User: The target is the PB1 domain of Arabidopsis thaliana auxin response factor 7: RTYTKVQKRGSVGRSIDVNRYRGYDELRHDLARMFGIEGQLEDPQTSDWKLVYVDHENDILLVGDDPWEEFVNCVQSIKILSSAEVQQMSLDGN

The starting binder is a nanobody, numbered sequentially rather than by an antibody scheme: QVQLVESGGALVQPGGSLRLSCAASGFTISGDDMRWYRQAPGKEREWVAGIWTSVGIISYEDSVEGRFTISRDDARNTVYLQMNSLKPEDTAVYYCAAKESYYPRRGKDYWGQGTQVTVSS

Here is the predicted structure of the unmutated complex.
């Protein structure tokens, strides 16, 4: 599919064509603008928001860990998660 | 050798509850992404729930959210799926799966042999 749904709790969802982006930096900037959190997605290590995606096997993965072309081929949907949504997990991830 | 063994599947009436277990051996589950899948007769295997250690979340397929709970017991090296308010459409063979932790990101999946859940009067 050429369109990818992007969701953030409390916001209206969006659809994007990931093929129109040149890489992760451009994607992060555009998503931050769309959802009104400019400057808050661009550095994954200091953000209160975590950018994840669901792949074709329904695994949930961090955006940015794969080569861009592999991500584009695998992505089914994108989620922008708050720190609270992430920290609900009680499992030891060390 | 890595092994996952599911148990707890049974015949149960609509509205009933079951707790499935997935005992792991040959590796420690605390570092892996752990998932439950199910496959009904004549249908493709579908994802049900996951503990996504790599990203720090637990997630559920929409039709089971609020009824099913995935959890982990590190002392027993076991993952559970608590299934409440069971419906006939939940009838399936349930499979536990683990994604091998990897660097770079190319982990293998390991699967159990499945446990049968039947929801019928």
């Amino acid at each position: 599919r050429t369109y990818t749904k992007v969701q953030k709790r409390g916001s209206v969802g969006r659809s994007i064509d990931v093929n129109r982006y040149r890489g992760y930096d451009e994607l992060r900037h555009d998503l931050a603008r769309m959802f009104g959190i400019e400057g808050q997605l661009e550095d994954p290590q200091t953000s209160d928001w975590k950018l994840v995606y669901v792949d074709h096997e329904n695994d949930i993965l961090l955006v940015g860990d794969d080569p861009w072309e592999e991500f584009v081929n695998c992505v089914q949907s994108i989620k922008i998660l708050s720190s609270a949504e992430v920290q609900q997990m009680s499992l030891d991830g060390n | 050798q890595v092994q996952l063994v599911e148990s707890g599947g049974a015949l149960v009436q609509p509205g009933g509850s079951l707790r499935l277990s997935c005992a792991a051996s040959g590796f420690t589950i605390s570092g892996d992404d752990m998932r439950w899948y199910r496959q009904a007769p004549g249908k493709e295997r579908e994802w049900v729930a996951g503990i996504w250690t790599s990203v720090g979340i637990i997630s559920y397929e929409d039709s089971v959210e609020g009824r099913f709970t995935i959890s982990r017991d590190d002392a027993r090296n076991t993952v559970y799926l608590q299934m409440n308010s069971l419906k006939p459409e939940d009838t399936a063979v349930y499979y536990c799966a683990a994604k091998e932790s990897y660097y770079p990101r190319r982990g293998k999946d390991y699967w159990g042999q499945g446990t049968q859940v039947t929801v019928s009067s």

Where do they meet?

Model: All structures and outcomes here are computed predictions, not measurements. In the binder's CDR2, W52, V55 and I57 cover a largely hydrophobic patch around target I60, while I51 and I58 touch target M89. Binder R35 and K99 form salt bridges with target D59, and binder R105 forms one with target D66.

User: Taking that as the incumbent, what happens to affinity when I51Y, I57V and S59L are introduced?

Model: Predicted affinity holds steady, so the incumbent stays. In its CDR2, I51 contacts target M89, I57 rests against target I60, L81 and V86, and S59 grazes target I60. The variant cannot be placed reliably, and its substitutions could be individually harmless or offset one another.

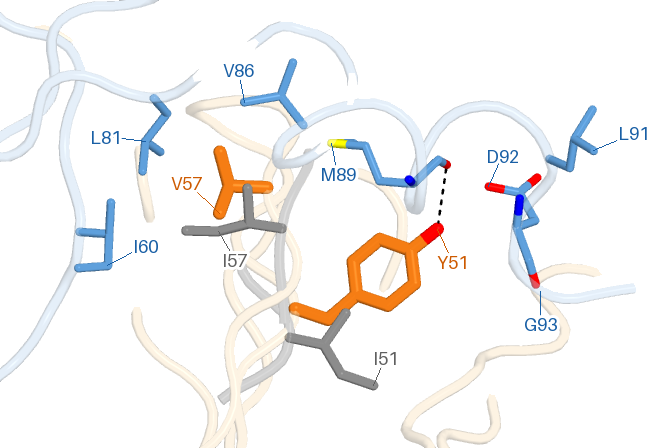
Binder I51Y and I57V, with old side chains in gray, new ones in orange, and target residues including I60, V86 and M89 in blue. Dashes in these pictures mark polar contacts in a single prediction; some don't hold up in repeat predictions, and the text doesn't count them.

User: If W52F is made, does binding suffer?

Model: No, it is predicted to hold steady, and the incumbent remains. This CDR2 tryptophan lies against target D59 and I60. A smaller aromatic ring may do the same job, though the variant's position is uncertain.

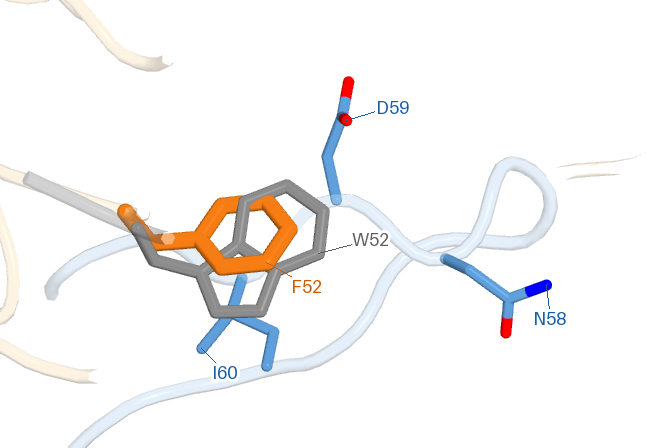
Binder W52F beside target N58, D59 and I60.

User: With T53S, does the binder hold on more firmly?

Model: No, it is expected to hold about as firmly as before, so T53 stays. This CDR2 residue only brushes target M89 and D92. No dependable pose emerges for serine, but the lost methyl group seems to matter little.

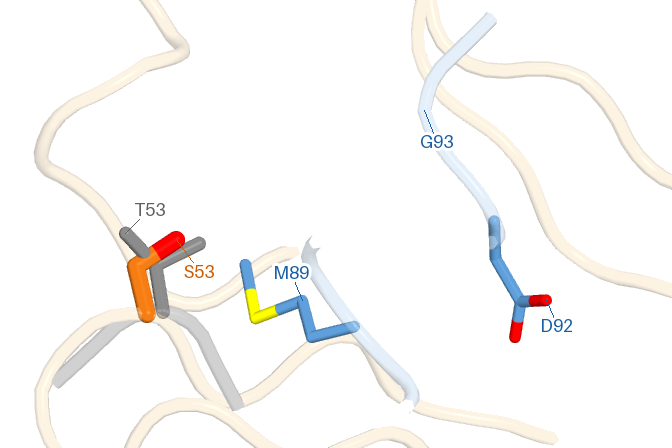
Binder T53S near target M89, D92 and G93.

User: Evaluate R35K with W52L against the incumbent.

Model: The pair is predicted to underperform and is dropped. R35 in CDR1 pairs with target D59, which binder W52 also touches. Lysine keeps the charge but changes the hydrogen-bonding geometry, while leucine gives up the flat ring. Either could be responsible, and the new contacts are unresolved.

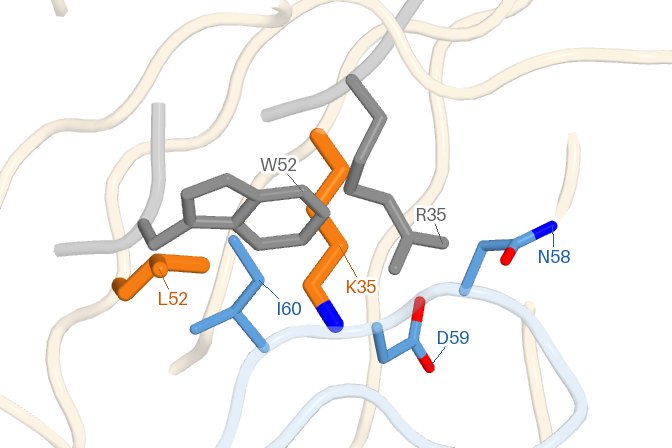
Binder R35K and W52L with target N58, D59 and I60.

User: Would the I51V variant outcompete the incumbent?

Model: No, it is predicted to lose. Valine is one carbon smaller and might reach target M89 less well, although there is no trustworthy pose to confirm it. That would fit the tolerance of the larger tyrosine here, albeit alongside other substitutions.

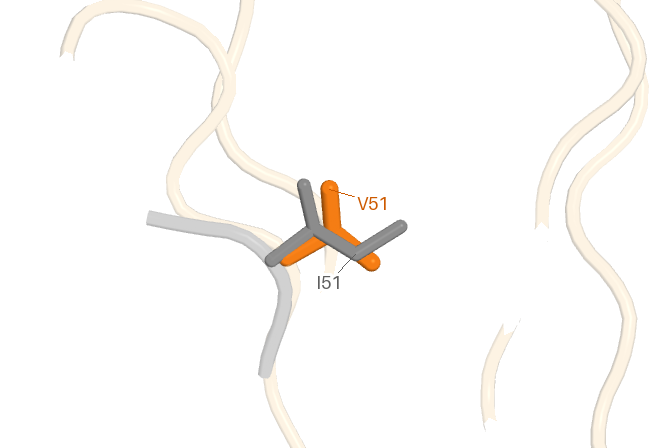
Binder I51V, with the old binder overlaid on the new pose.

User: Is the I57L variant predicted to bind more strongly?

Model: No, modelled binding is weaker, so I57 stays. Leucine's placement is uncertain, but its different branching may suit target I60, L81 and V86 less well. Valine, tolerated in the earlier combination, branches next to the backbone just as isoleucine does.

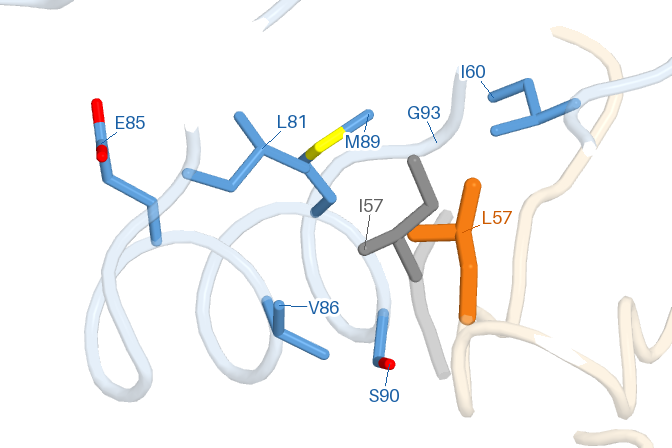
Binder I57L among target residues including I60, L81, V86 and M89.

User: What happens to affinity with R105F?

Model: Predicted affinity falls, and the arginine is kept. Phenylalanine cannot reproduce this CDR3 residue's salt bridge with target D66. Losing that charge pairing is a plausible cause, though where the ring ends up is unclear.

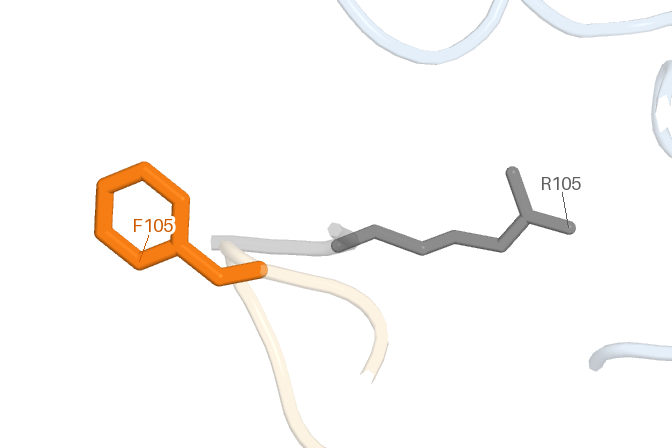
Binder R105F, with the old binder superimposed on the new pose.

User: If S54R and P104G are made, does binding suffer?

Model: No, predicted binding improves greatly, and this variant becomes the incumbent. In CDR2, S54 only skims target L62, whereas R54 lies against L62 and D65 and forms a salt bridge with the latter. Arginine's long stem and charged tip suit such neighbouring hydrophobic and acidic residues.

In CDR3, P104 has no stable contact, while G104 lightly touches target L61, D65 and D66. Binder R105 gains a salt bridge with target D55 and a backbone hydrogen bond to target D66, and binder Y37 gains a hydrogen bond to target D59. Glycine may let the loop settle, but this comparison cannot divide the credit.

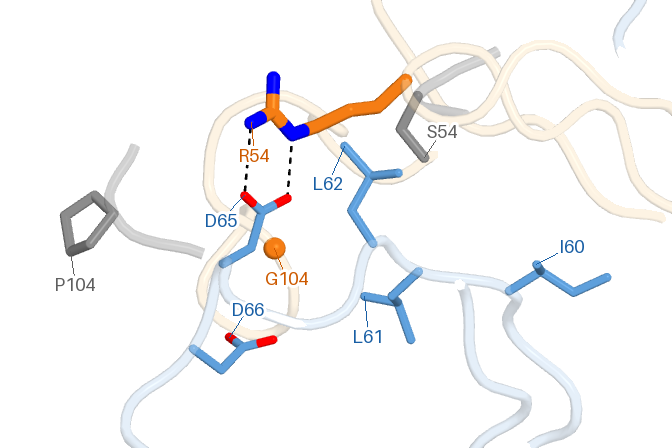
Binder S54R and P104G with target I60, L61, L62, D65 and D66.

User: With R35N, I58Q and R106H, does the binder hold on more firmly?

Model: No, far less firmly by prediction, so all are discarded. In the incumbent, R35 pairs with target D59, I58 rests on target M89, and R106 in CDR3 grazes target D65 and D66. Removing positive charge near an acidic surface and making a hydrophobic contact polar could both hurt, but the variant gives no reliable structure to inspect.

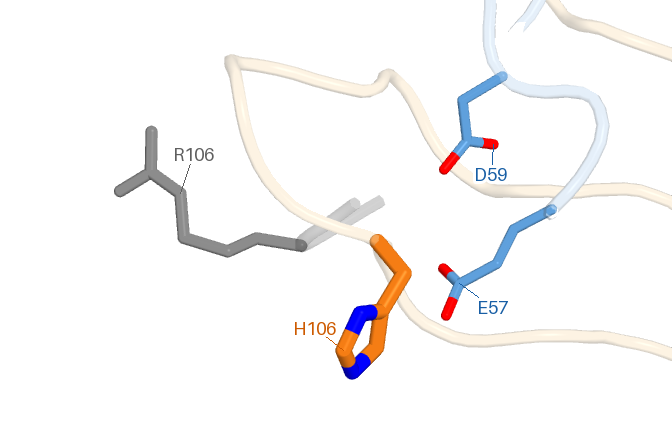
Binder R106H with target E57 and D59, the old binder overlaid on the new pose.

User: Evaluate W52F, E100D and Y103R together.

Model: The variant is predicted to outperform the incumbent and replaces it. F52 keeps the contacts with target D59 and I60. In CDR3, position 100 still has no lasting contact, and position 103 still just brushes target D66. Binder Y37 loses its hydrogen bond to target D59, and binder R105 leaves target L61. Extra positive charge might help, but the contacts do not explain the gain.

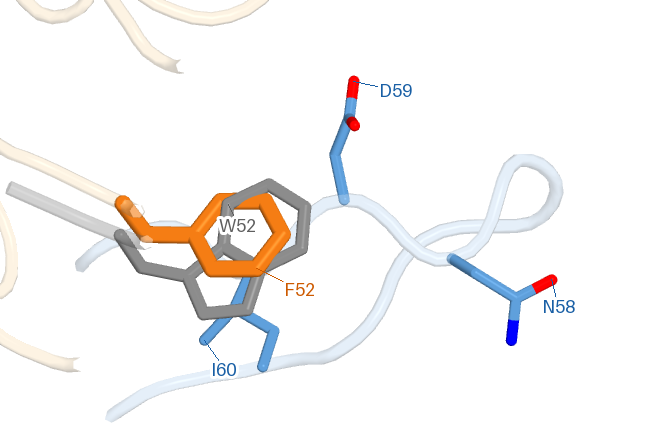
Binder W52F alongside target N58, D59 and I60.

User: Would a variant with I29V and T53S outcompete this incumbent?

Model: Plausibly not; they are predicted to be evenly matched, and neither substitution is adopted. Position 29 in CDR1 and position 53 lack consistent target contacts before and after. Binder R106 gains a salt bridge with target D66 without evident benefit.

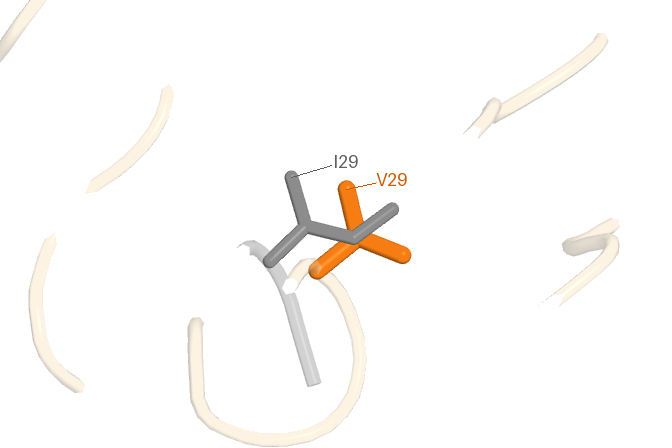
A close view of binder I29V.

User: Is a variant with D32Y and S101A predicted to bind more strongly?

Model: No, computed binding is far weaker, and the incumbent stands. Position 32 in CDR1 has no stable contact either way, while position 101 in CDR3 goes from none to grazing target L61.

The whole pose shifts, however. Binder W47, F52 and R54 lose their packing against target N58, D59 and D65, respectively. Binder G56, I58 and S59 gain backbone hydrogen bonds to target S90, N94 and G93, which apparently do not compensate.

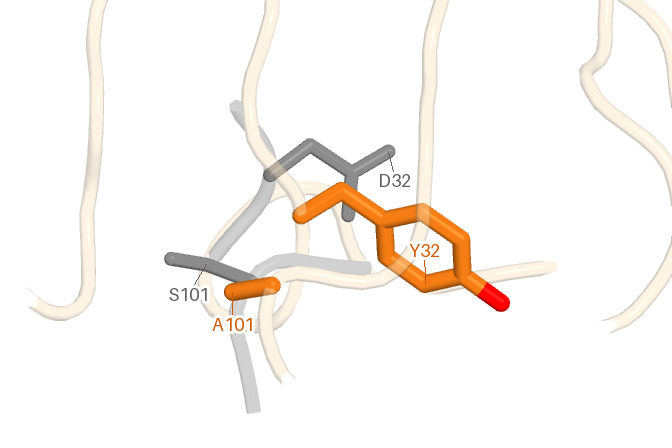
A close view of binder D32Y and S101A.

User: What happens to affinity when R54N is introduced?

Model: Predicted affinity falls, so R54 stays. The shorter, neutral asparagine hydrogen-bonds to target D65 but loses the salt bridge and the packing against L62 and D65. Binder K99 and R105 gain salt bridges with target E57, seemingly too little to make up for it. With serine also belonging to a poorer design, this position appears to favor reach and positive charge.

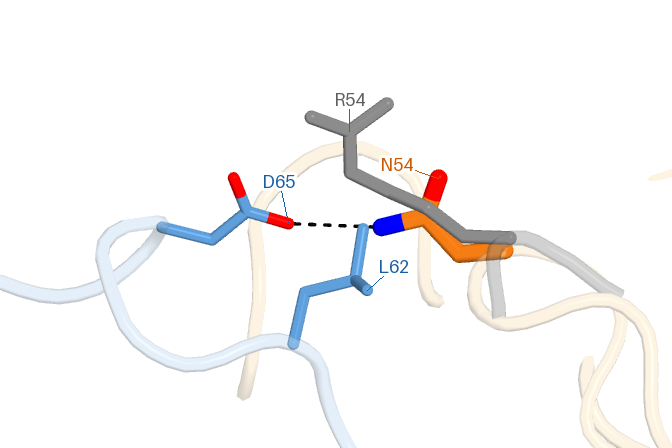
Binder R54N beside target L62 and D65.

User: If T53V and S101A are made, does binding suffer?

Model: No, modelled binding holds steady, leaving the incumbent in place. Neither position engages the target consistently, before or after. Elsewhere, binder R45 gains a salt bridge with target E57, while binder R54 loses its packing against target D65. Tolerance of S101A here points to D32Y as the likelier cause of the earlier drop.

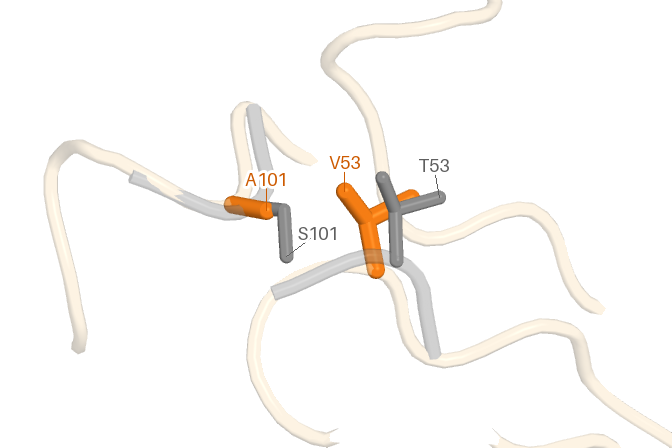
A close view of binder T53V and S101A.

User: With R105N, does the binder hold on more firmly?

Model: No, it is expected to hold less firmly, and R105 is retained. In the incumbent, this arginine forms salt bridges with target D55 and E70, makes a backbone hydrogen bond to D66 and lies against C74. Asparagine merely brushes target P67. Binder K99 and R106 pick up salt bridges nearby without restoring the result. Together with R105F, this suggests that a long, positive side chain matters more here than bulk or polarity alone.

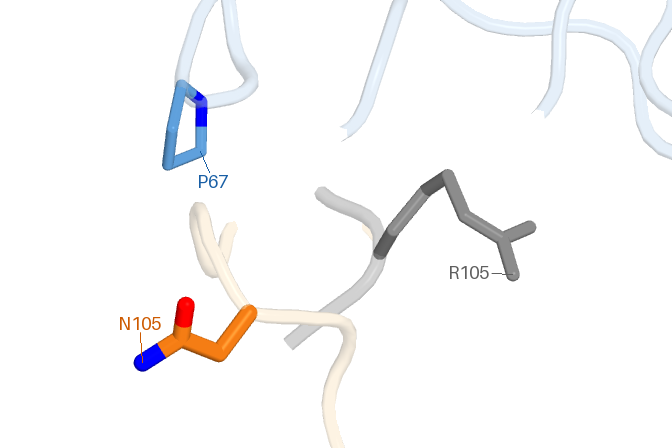
Binder R105N near target P67, with the old binder laid over the new pose.

User: Evaluate D32N with R103Y against the incumbent.

Model: The variant is predicted to match it and is not adopted. Position 32 still lacks stable contact, and either residue at 103 only skims target D66. Binder K99 loses its salt bridge with target D59, while binder R35 and Y37 gain contacts with that aspartate, perhaps compensating. Neither the charge at 32 nor that at 103 looks essential, at least when both go together.

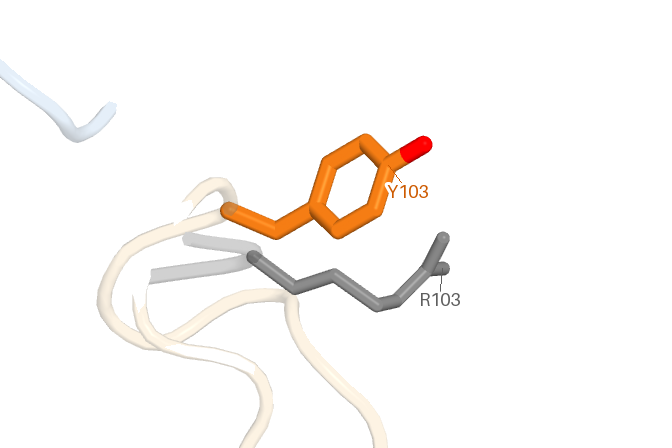
A close view of binder R103Y.

User: Would I29V alone outcompete the incumbent?

Model: Yes, by a slight predicted margin, making it the new incumbent. Neither isoleucine nor valine at this CDR1 position touches the target consistently, so the contacts offer no explanation. The same substitution makes no clear difference when paired with T53S, which argues against reading much into it.

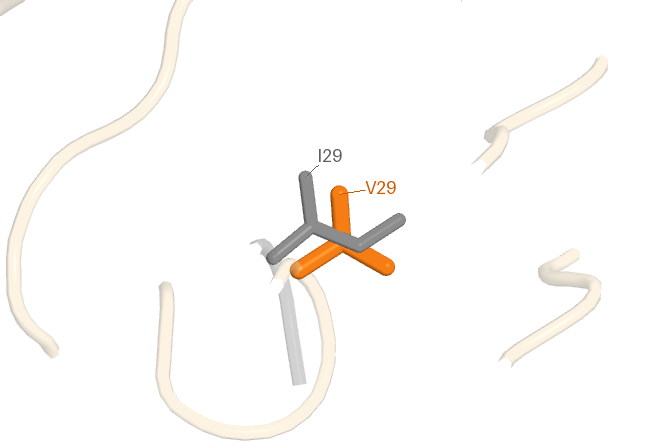
A close view of binder I29V.

User: Is a variant with T53S and S101A predicted to bind more strongly?

Model: No, predicted binding is comparable, and the incumbent remains. Neither the old nor the new residues make lasting target contacts. Binder I58 gains contact with target N94 and binder R106 pairs with target D66, while binder R54 loses its packing against target D65, with no apparent net effect.

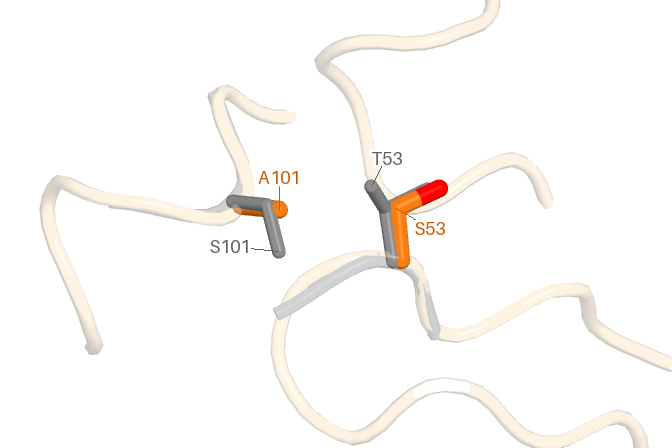
A close view of binder T53S and S101A.

User: What happens to affinity with D32Y and T53S?

Model: Predicted affinity probably falls, so the pair is left out. Neither position contacts the target steadily in either design. Binder R72 loses contact with target L91, while binder R35 gains packing against target D59. Since T53S and D32N are tolerated in other variants, tyrosine's bulk at 32 is the suspect, perhaps acting through loop shape, though no variant isolates it.

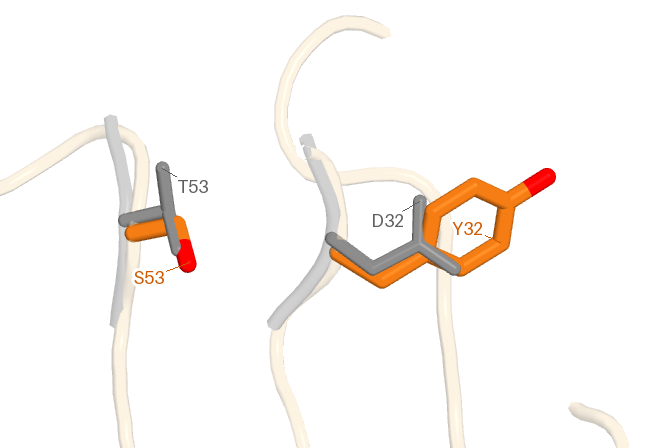
A close view of binder D32Y and T53S.

User: Which design comes out best overall?

Model: The one carrying I29V, W52F, S54R, E100D, Y103R and P104G. It is predicted to bind far better than the start, with moderate confidence in its modelled interface.

Its sequence is: QVQLVESGGALVQPGGSLRLSCAASGFTVSGDDMRWYRQAPGKEREWVAGIFTRVGIISYEDSVEGRFTISRDDARNTVYLQMNSLKPEDTAVYYCAAKDSYRGRRGKDYWGQGTQVTVSS

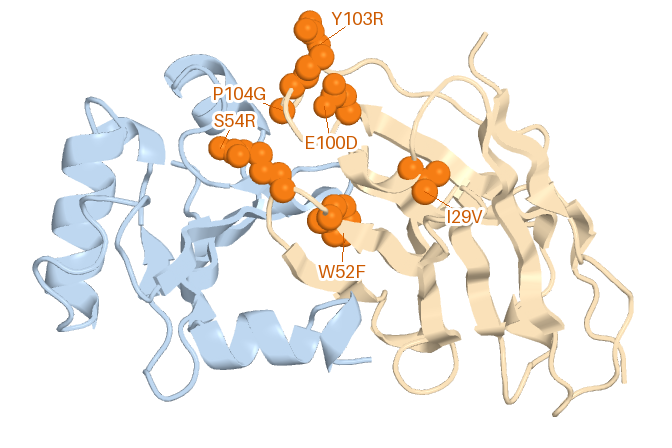
The final complex, with the target in pale blue, the binder in pale orange and side chains that differ from the start as orange spheres.

User: What does this target want from a binder?

Model: The predictions favor a hydrophobic CDR2 flanked by long, positive side chains. Binder F52, V55 and I57 gather around target I60, while binder I51 and I58 meet target L91, with I58 also bonding backbone to backbone with target M89. An aromatic ring at 52 and isoleucines at 51 and 57 are the best-supported choices.

Among the charges, the evidence is clearest for binder R54, facing target D65, and binder R105, facing target D55 and E70. Binder R35 and K99 pair with target D59, though neither is varied alone. Glycine at 104 accompanies the large gain, and positions 53 and 101 tolerate small replacements.

The predictions discourage removing the interface arginines, shortening I51, putting leucine at 57 and, probably, placing tyrosine at 32. Extra salt bridges elsewhere do not reliably improve predicted binding, so where a charge sits seems to matter as much as having it.